The target was a serine acetyltransferase from Bacillaceae, possibly a single domain of the full protein. The site was a set of loops that included the stretch at the target's C-terminal end, and the binder was a nanobody of 116 residues.

Target sequence: MENLKRDIKVNKFSDPTKACLFITYRLGNWVYYNLKIPLFRELVLFIYKILDLIFIRIINNAQIPARAKIGGGLRLPHGGNGIIIHPNAEIGENCTIFHQVTIGYKDSPTKSYGPPILKNSVYVGAGAKILGDIIIEDESIIGANAVVVKNVPLKSTAVGIPAQIIKQAKK

Starting nanobody: QVQLVESGGGLVRTGGSLRLSCAASGSISGDTITKWYRQAPGLQREWIATIFDEEFINYASSVEGRFTGSRENEETVYLYLNNLEPEDTAVYYCEVIDLEEAELYWGQGTQVTVSS

Folding the sequences together gives this model.
Amino acid sequence: MENLKRDIKVNKFSDPTKACLFITYRLGNWVYYNLKIPLFRELVLFIYKILDLIFIRIINNAQIPARAKIGGGLRLPHGGNGIIIHPNAEIGENCTIFHQVTIGYKDSPTKSYGPPILKNSVYVGAGAKILGDIIIEDESIIGANAVVVKNVPLKSTAVGIPAQIIKQAKK
Amino acid sequence: QVQLVESGGGLVRTGGSLRLSCAASGSISGDTITKWYRQAPGLQREWIATIFDEEFINYASSVEGRFTGSRENEETVYLYLNNLEPEDTAVYYCEVIDLEEAELYWGQGTQVTVSS
Repeated sequence: MENLKRDIKVNKFSDPTKACLFITYRLGNWVYYNLKIPLFRELVLFIYKILDLIFIRIINNAQIPARAKIGGGLRLPHGGNGIIIHPNAEIGENCTIFHQVTIGYKDSPTKSYGPPILKNSVYVGAGAKILGDIIIEDESIIGANAVVVKNVPLKSTAVGIPAQIIKQAKK
Repeated sequence: QVQLVESGGGLVRTGGSLRLSCAASGSISGDTITKWYRQAPGLQREWIATIFDEEFINYASSVEGRFTGSRENEETVYLYLNNLEPEDTAVYYCEVIDLEEAELYWGQGTQVTVSS
């Protein structure tokens, strides 16, 4: 409940489906990791799966699984719209994730690399793809539509396809 | 080429207020993020605020409630400094990240001095 309270403080809820998304994910996540009463846990997870189907998968066209570890204060300026997060992904506190962002494995015909780990206060622009066994450090900024396949250092900005760290230009 | 100019600094008494501006000259995109920093003599640079857009601004805990950021337009960002204390004495810098052009710009800084 503390994480949900922090989420509420950083989001606008003019669209009630956004509130339903946060409630659904936070319930699922808490039950997945914390509820230990066997048959009751399975009953609540079944109910959660129905809520996930409606409020995350159908209404938001998103995948934000209960197993994914996402810190409190998650800001979703456009709700979950088109966001896909791998179940094994870890995302820190106070992150901002725009619409149509993918955080997942980097797949090839022979191997999968992942999951990504996003640390705290990361800002992820619309349409960005964060893929592979990489770490996005604290206070990093990922530009819109960037394809990030390498680590992003602390307080850095990555843009482009493939993403590169912005260096200071000539004055 | 884009040049950033911070302005609005000066000498004020404790409890006073100042408005700093960060203005870009030249071609800058509409997709920018502005960060404010300050550096007191002999200390490391301290992050103060990040202005993502008109509705989303992050502040350091040391200045939250006293400082307010705002974006005037694509080229100009303000930082309002209220209830200033002598500990706020520093050179204030803006950093502009142009996400579209993939460029990062710094200004030369503006001095803020708070007398007791």

Residues were numbered sequentially along each chain, not by an antibody scheme. All structures and outcomes here were computed rather than measured, and real binding may differ.

At the start, the binder's CDR1 placed Ile33 against the target's Ile141. In CDR2, Phe52 lay on the target's Tyr123, Phe56 lay on Arg75 and Tyr123, and Glu55 formed a salt bridge with Lys12. CDR3 met the target's Thr157 and C-terminal stretch. Each round changed the binder and was compared with the incumbent, the best design up to then.

Round 1 changed asparagine 58 to arginine, glutamate 103 to leucine and leucine 104 to serine, and the predicted binding call was a gain. In CDR2, where Asn58 had no steady partner, Arg58 reached the target's Ser121 and hydrogen-bonded to its backbone. In CDR3, Leu103 settled on the target's Ala169, which the glutamate had only grazed. Ser104 gave up the leucine's packing on the target's Ile166 and Gln168, but kept its backbone hydrogen bond with Ala169 and added one with Lys167. Nonpolar packing beside closer backbone pairing may have helped, though no single change could be credited. All three were kept.

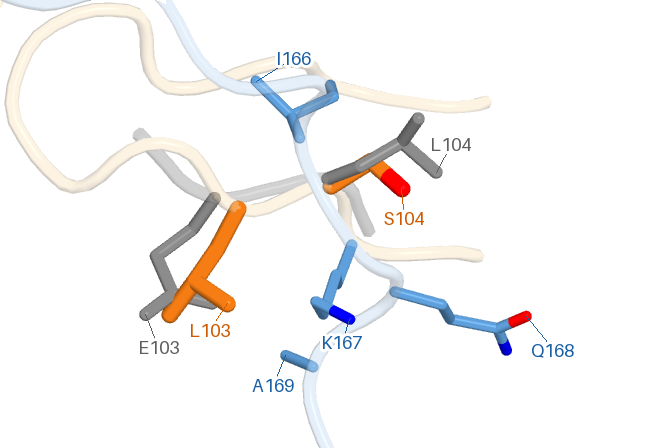
Leucine 104 to serine and glutamate 103 to leucine beside the target's Ile166 to Ala169, with old side chains gray, new ones orange and target residues blue. Each close-up shows one of several predicted models, with close polar atoms joined by dashes; the description keeps to bonds found in a majority of the models.

Round 2 changed glutamate 55 to aspartate and alanine 102 to glutamate, which made for a better binder in the model. The shorter Asp55 preserved the salt bridge with the target's Lys12. Ala102 had paired with the backbone of the target's Lys167, whereas Glu102 rested on Val159, presumably through its methylene groups. The binder's Lys35 also bonded to the backbone of the target's Lys155. Both changes were carried forward, their separate effects unknown.

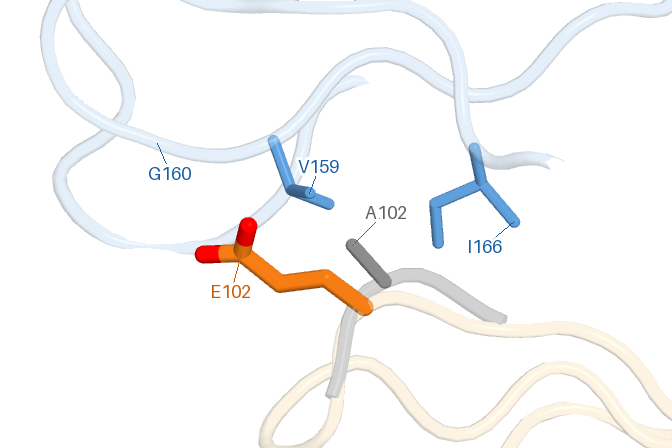
Alanine 102 to glutamate near the target's Val159, Gly160 and Ile166.

Round 3 changed isoleucine 97 to leucine, and the computed binding increased. This CDR3 side chain shifted from the target's Thr157 to Ile166. Leucine branches farther from the backbone, which may have fitted that nonpolar neighbour better. The binder's Gln1 gained a hydrogen bond to the backbone of the target's Lys170, while Lys35 and Arg58 lost their contacts. This design became the incumbent.

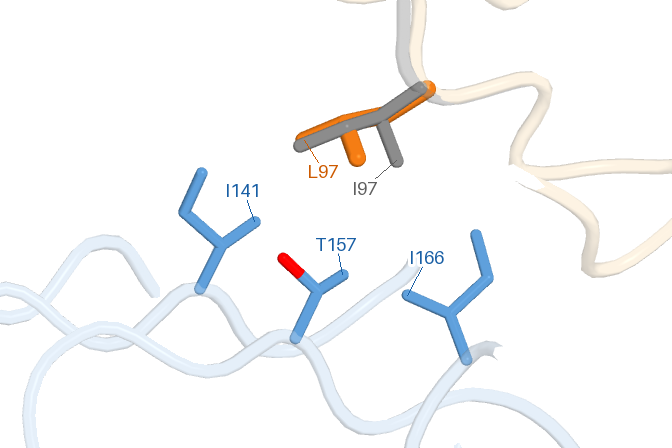
Isoleucine 97 to leucine among the target's Ile141, Thr157 and Ile166.

Round 4 changed isoleucine 28 to leucine and phenylalanine 52 to leucine, for a predicted loss of affinity. Position 28 in CDR1 had no steady target contact either way. Leu52 touched the target's Tyr123 and Ile141, as the phenylalanine had, but perhaps covered them less well than a flat ring. The incumbent stood.

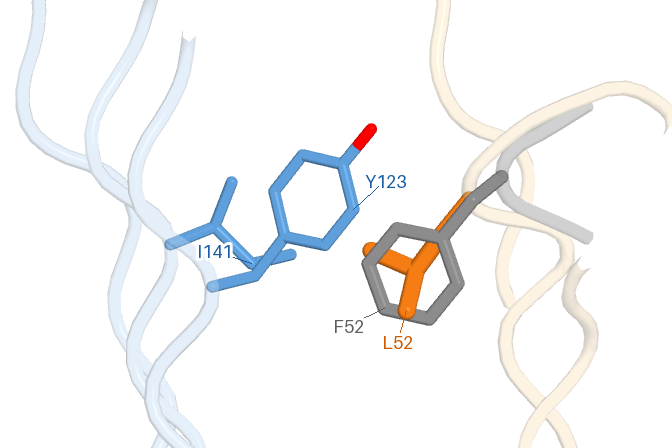
Phenylalanine 52 to leucine beside the target's Tyr123 and Ile141.

Round 5 changed lysine 35 to tyrosine and leucine 103 to valine, and the expected effect on affinity was strongly detrimental. Lys35 in CDR1 had only brushed the target's Ile141 and Lys155, while Leu103 had lain on Ala169. The variant could not be placed reliably on the target, so contacts offered no explanation. Neither change was kept.

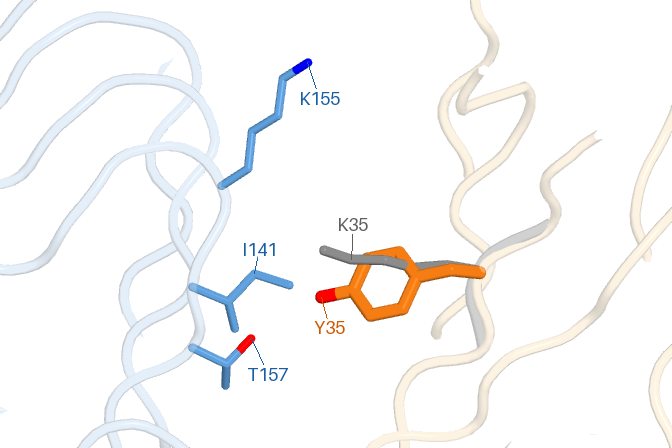
Lysine 35 to tyrosine, laid onto the earlier design's pose, near the target's Ile141, Lys155 and Thr157.

Round 6 changed isoleucine 33 to leucine and glutamate 102 to phenylalanine, and the predicted call was a large loss. The original residues had packed on the target's Ile141 and Val159, respectively. Both replacements were hydrophobic, like those partners, yet the model found no dependable binding arrangement. The cause remained unclear, and the pair was dropped.

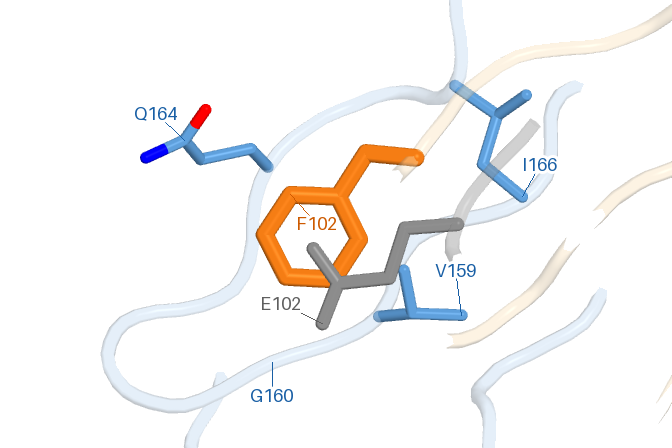
Glutamate 102 to phenylalanine near the target's Val159, Gly160, Gln164 and Ile166.

Round 7 changed threonine 32 to valine, phenylalanine 52 to leucine and phenylalanine 56 to tyrosine, making for a much worse predicted binder. Position 32 in CDR1 still had no steady partner, Leu52 stayed on the target's Tyr123 and Ile141, and Tyr56 stayed on Arg75 and Tyr123. The added hydroxyl found no hydrogen bond to the target, a possible cost if it was buried. Such similar contacts explained little, and the incumbent remained.

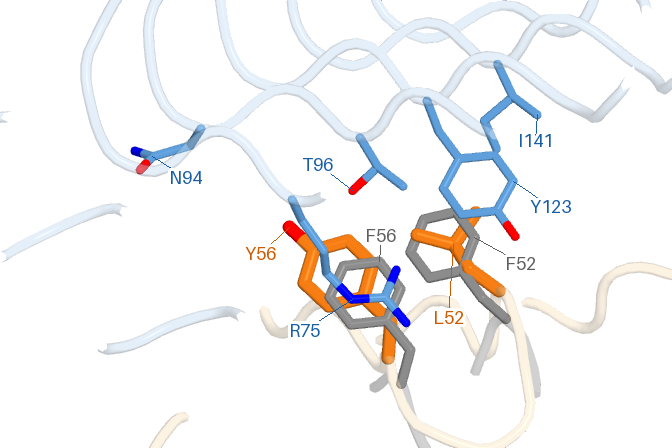
Phenylalanine 56 to tyrosine and phenylalanine 52 to leucine among the target's Arg75, Asn94, Thr96, Tyr123 and Ile141.

Round 8 changed phenylalanine 52 to tyrosine, aspartate 55 to glutamate and aspartate 98 to isoleucine, and computed binding decreased. Tyr52 kept the ring's partners, and position 98 in CDR3 still only skimmed the target's Ile166. Glu55 restored the salt bridge with the target's Lys12, which Asp55 hardly reached in the incumbent. That pairing evidently could not carry the variant, which was set aside.

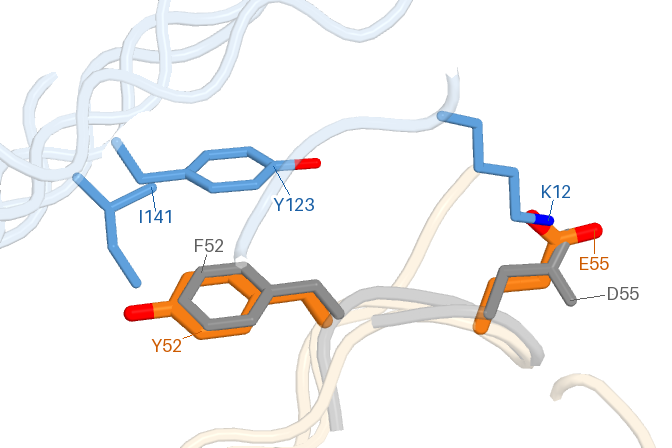
Phenylalanine 52 to tyrosine and aspartate 55 to glutamate with the target's Lys12, Tyr123 and Ile141.

Round 9 changed aspartate 55 to tryptophan, glutamate 102 to isoleucine and leucine 103 to isoleucine, for a predicted affinity loss. Trp55 spread over the target's Arg75, Pro77 and Phe98, with a backbone hydrogen bond to Arg75. Ile102 added the target's Ile166 to its Val159 contact, and Ile103 stayed on Ala169. However, the binder's Phe56 lost Arg75, suggesting that the tryptophan competed with its neighbour. None of the changes was retained.

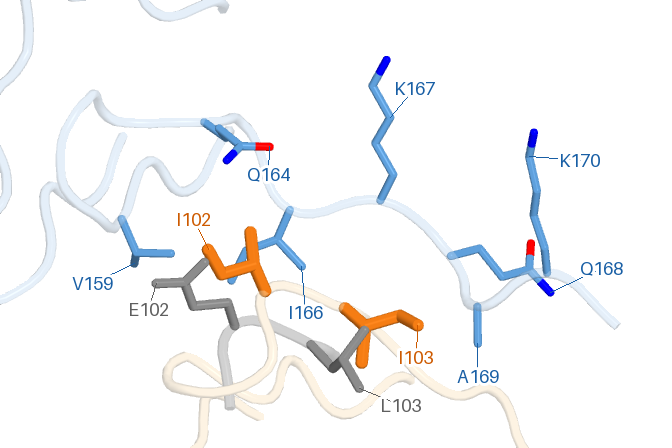
Glutamate 102 and leucine 103 each to isoleucine beside the target's Val159, Gln164 and Ile166 to Lys170.

Round 10 changed aspartate 55 to glutamine, leucine 103 to alanine and serine 104 to alanine, and the expected effect was sharply detrimental. Gln55 leaned on the target's Lys12, but Ala103 lost Ala169 and Ala104 lost the backbone bonds with Lys167 and Ala169. The binder's Leu97 and Tyr105 also came away from their partners. Alanine can make the same backbone bonds as serine, so CDR3 as a whole had probably shifted. The incumbent held.

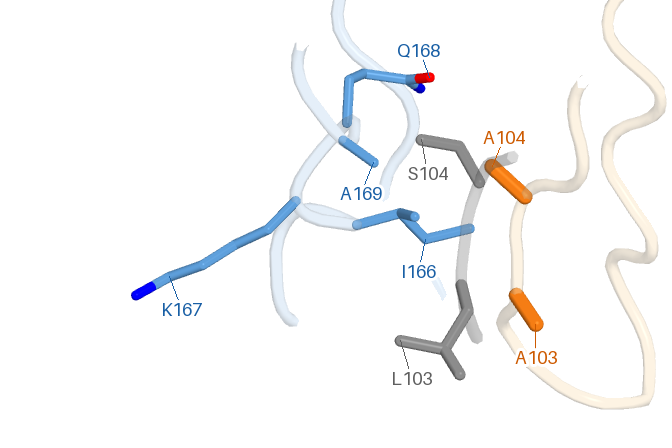
Serine 104 and leucine 103 each to alanine along the target's Ile166 to Ala169.

Round 11 changed phenylalanine 56 to tryptophan and leucine 97 to isoleucine, and the modelled binding call was a large loss. Trp56 left the target's Arg75, hydrogen-bonded to Thr96 and packed on Thr96, Tyr123 and Ile141, while the binder's Phe52 lost Ile141. The bigger ring may have crowded its neighbour. Ile97 touched both Thr157 and Ile166 of the target, but reversed the change favoured in round 3. Both were discarded.

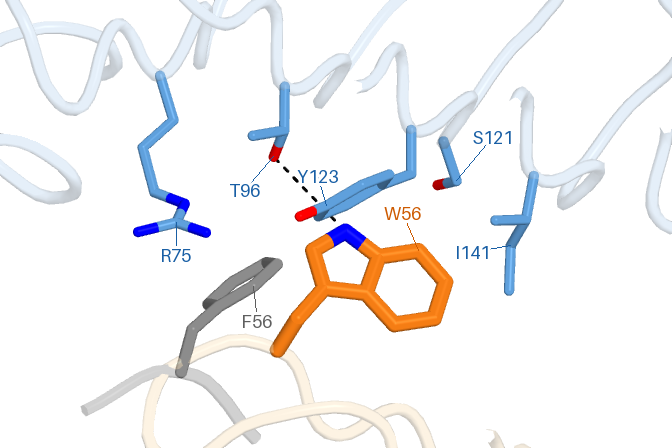
Phenylalanine 56 to tryptophan among the target's Arg75, Thr96, Ser121, Tyr123 and Ile141.

Round 12 changed phenylalanine 52 to methionine and leucine 103 to phenylalanine, which made for a far poorer binder in the model. Met52 kept the target's Tyr123 and Ile141, and Phe103 reached Lys167 as well as Ala169. A flexible chain in place of a rigid ring might have been costly, but the contacts did not account for the size of the drop. The incumbent stayed.

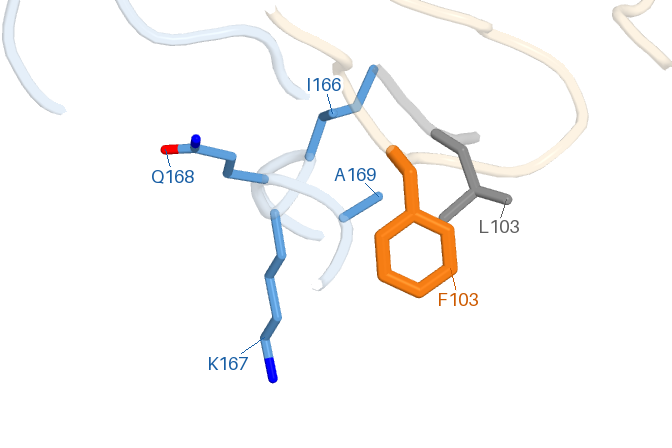
Leucine 103 to phenylalanine along the target's Ile166 to Ala169.

Round 13 changed glutamate 102 to lysine and leucine 103 to alanine, and computed binding fell steeply. Lys102 still lay on the target's Val159, while Ala103 again lost Ala169 and only grazed Ile166. Either the missing packing or a positive charge near the target's lysine-rich tail could have been responsible. Neither change went forward.

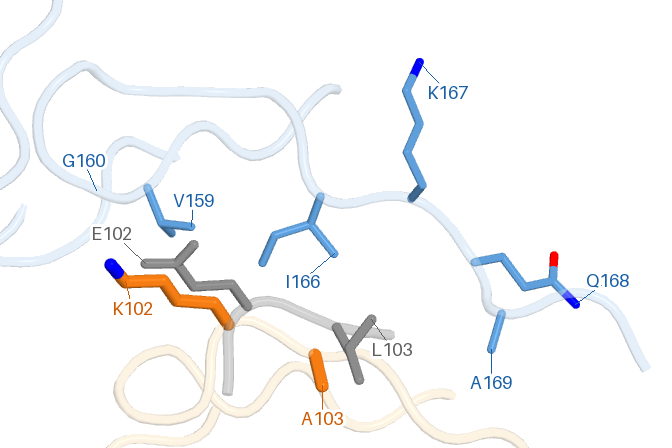
Glutamate 102 to lysine and leucine 103 to alanine near the target's Val159, Gly160 and Ile166 to Ala169.

Round 14 changed phenylalanine 56 to alanine, for a large predicted affinity loss. The ring had lain against the target's Arg75 and Tyr123, whereas the methyl group scarcely reached Arg75. The binder's Ile33 picked up Tyr123 without making up the difference. As a lone change, this pointed to the ring as an anchor, plausibly because it suited both a flat guanidinium group and another aromatic ring. Phe56 was retained.

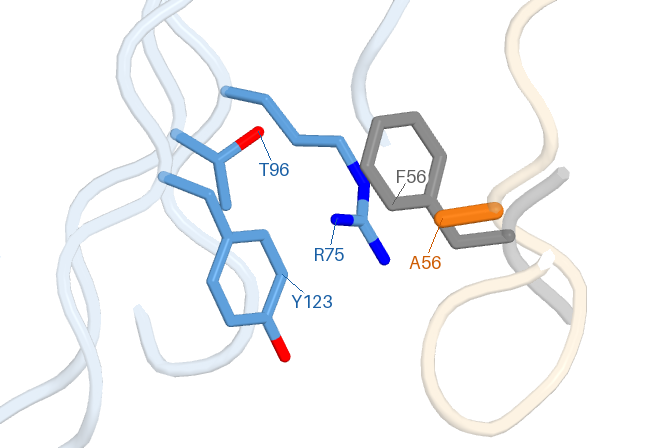
Phenylalanine 56 to alanine beside the target's Arg75, Thr96 and Tyr123.

Round 15 changed phenylalanine 52 to leucine alone, and the expected effect on affinity was detrimental. Leu52 again touched the target's Tyr123 and Ile141, and hydrogen bonds gained by the binder's Lys35, Asp53 and Arg58 did not compensate, while Gln1 lost its own. This change could thus have accounted for round 4, whereas the deeper loss in round 7 probably also involved Val32 or Tyr56. Phe52 stayed.

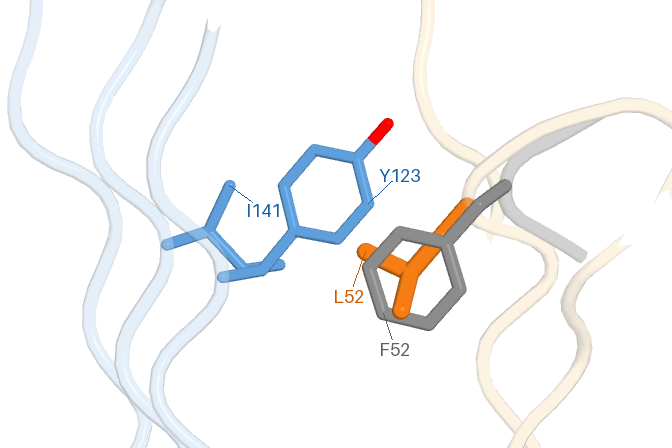
Phenylalanine 52 to leucine against the target's Tyr123 and Ile141.

Round 16 changed serine 104 to threonine and tyrosine 105 to phenylalanine, and the predicted call was essentially no change. Thr104 preserved the backbone bonds with the target's Lys167 and Ala169 and added packing on Ile166. Phe105 lay on Ala169 as the tyrosine had, suggesting that the hydroxyl mattered little. The incumbent was not replaced.

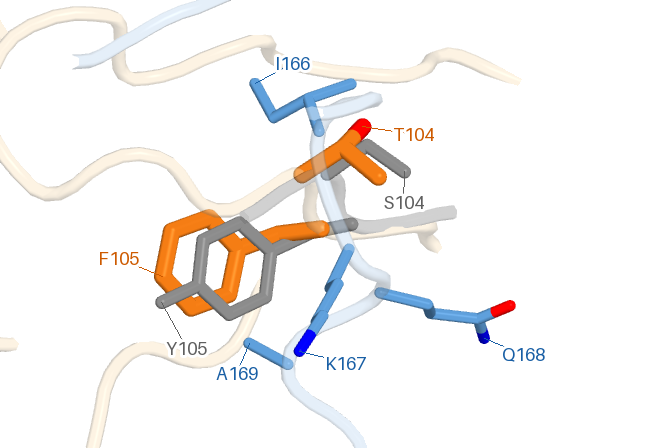
Serine 104 to threonine and tyrosine 105 to phenylalanine along the target's Ile166 to Ala169.

The best design overall came from round 3 and differed from the start by Asp55, Arg58, Leu97, Glu102, Leu103 and Ser104. It was predicted to bind far better than the starting nanobody, with a confidently modelled interface.

Final nanobody: QVQLVESGGGLVRTGGSLRLSCAASGSISGDTITKWYRQAPGLQREWIATIFDEDFIRYASSVEGRFTGSRENEETVYLYLNNLEPEDTAVYYCEVLDLEEELSYWGQGTQVTVSS

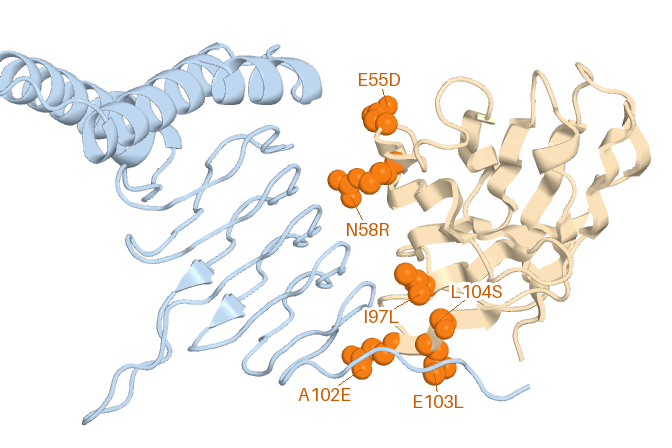
The whole final complex, with the target pale blue, the binder pale orange and side chains that differ from the start as orange spheres.

The predictions favoured a binder that held two patches. At the target's Arg75, Tyr123 and Ile141, they favoured phenylalanine at binder positions 52 and 56, with Ile33 alongside. Toward the target's C-terminus, they favoured Leu97 on Ile166, Glu102 on Val159, Leu103 on Ala169, and a small hydroxyl-bearing residue at 104 pairing with the backbone of Lys167 and Ala169. Either tyrosine or phenylalanine served at 105, and the framework's Gln1 and Trp106 met the target's Lys170 and Gln168.

The clearest things to avoid were removing the ring at 52 or 56 and having isoleucine at 97. Larger rings at 52 or 56 and any replacement of Glu102 or Leu103 also scored poorly, though only in combination with other changes. Extra hydrogen bonds, or a salt bridge to the target's Lys12, did not by themselves signal better predicted binding.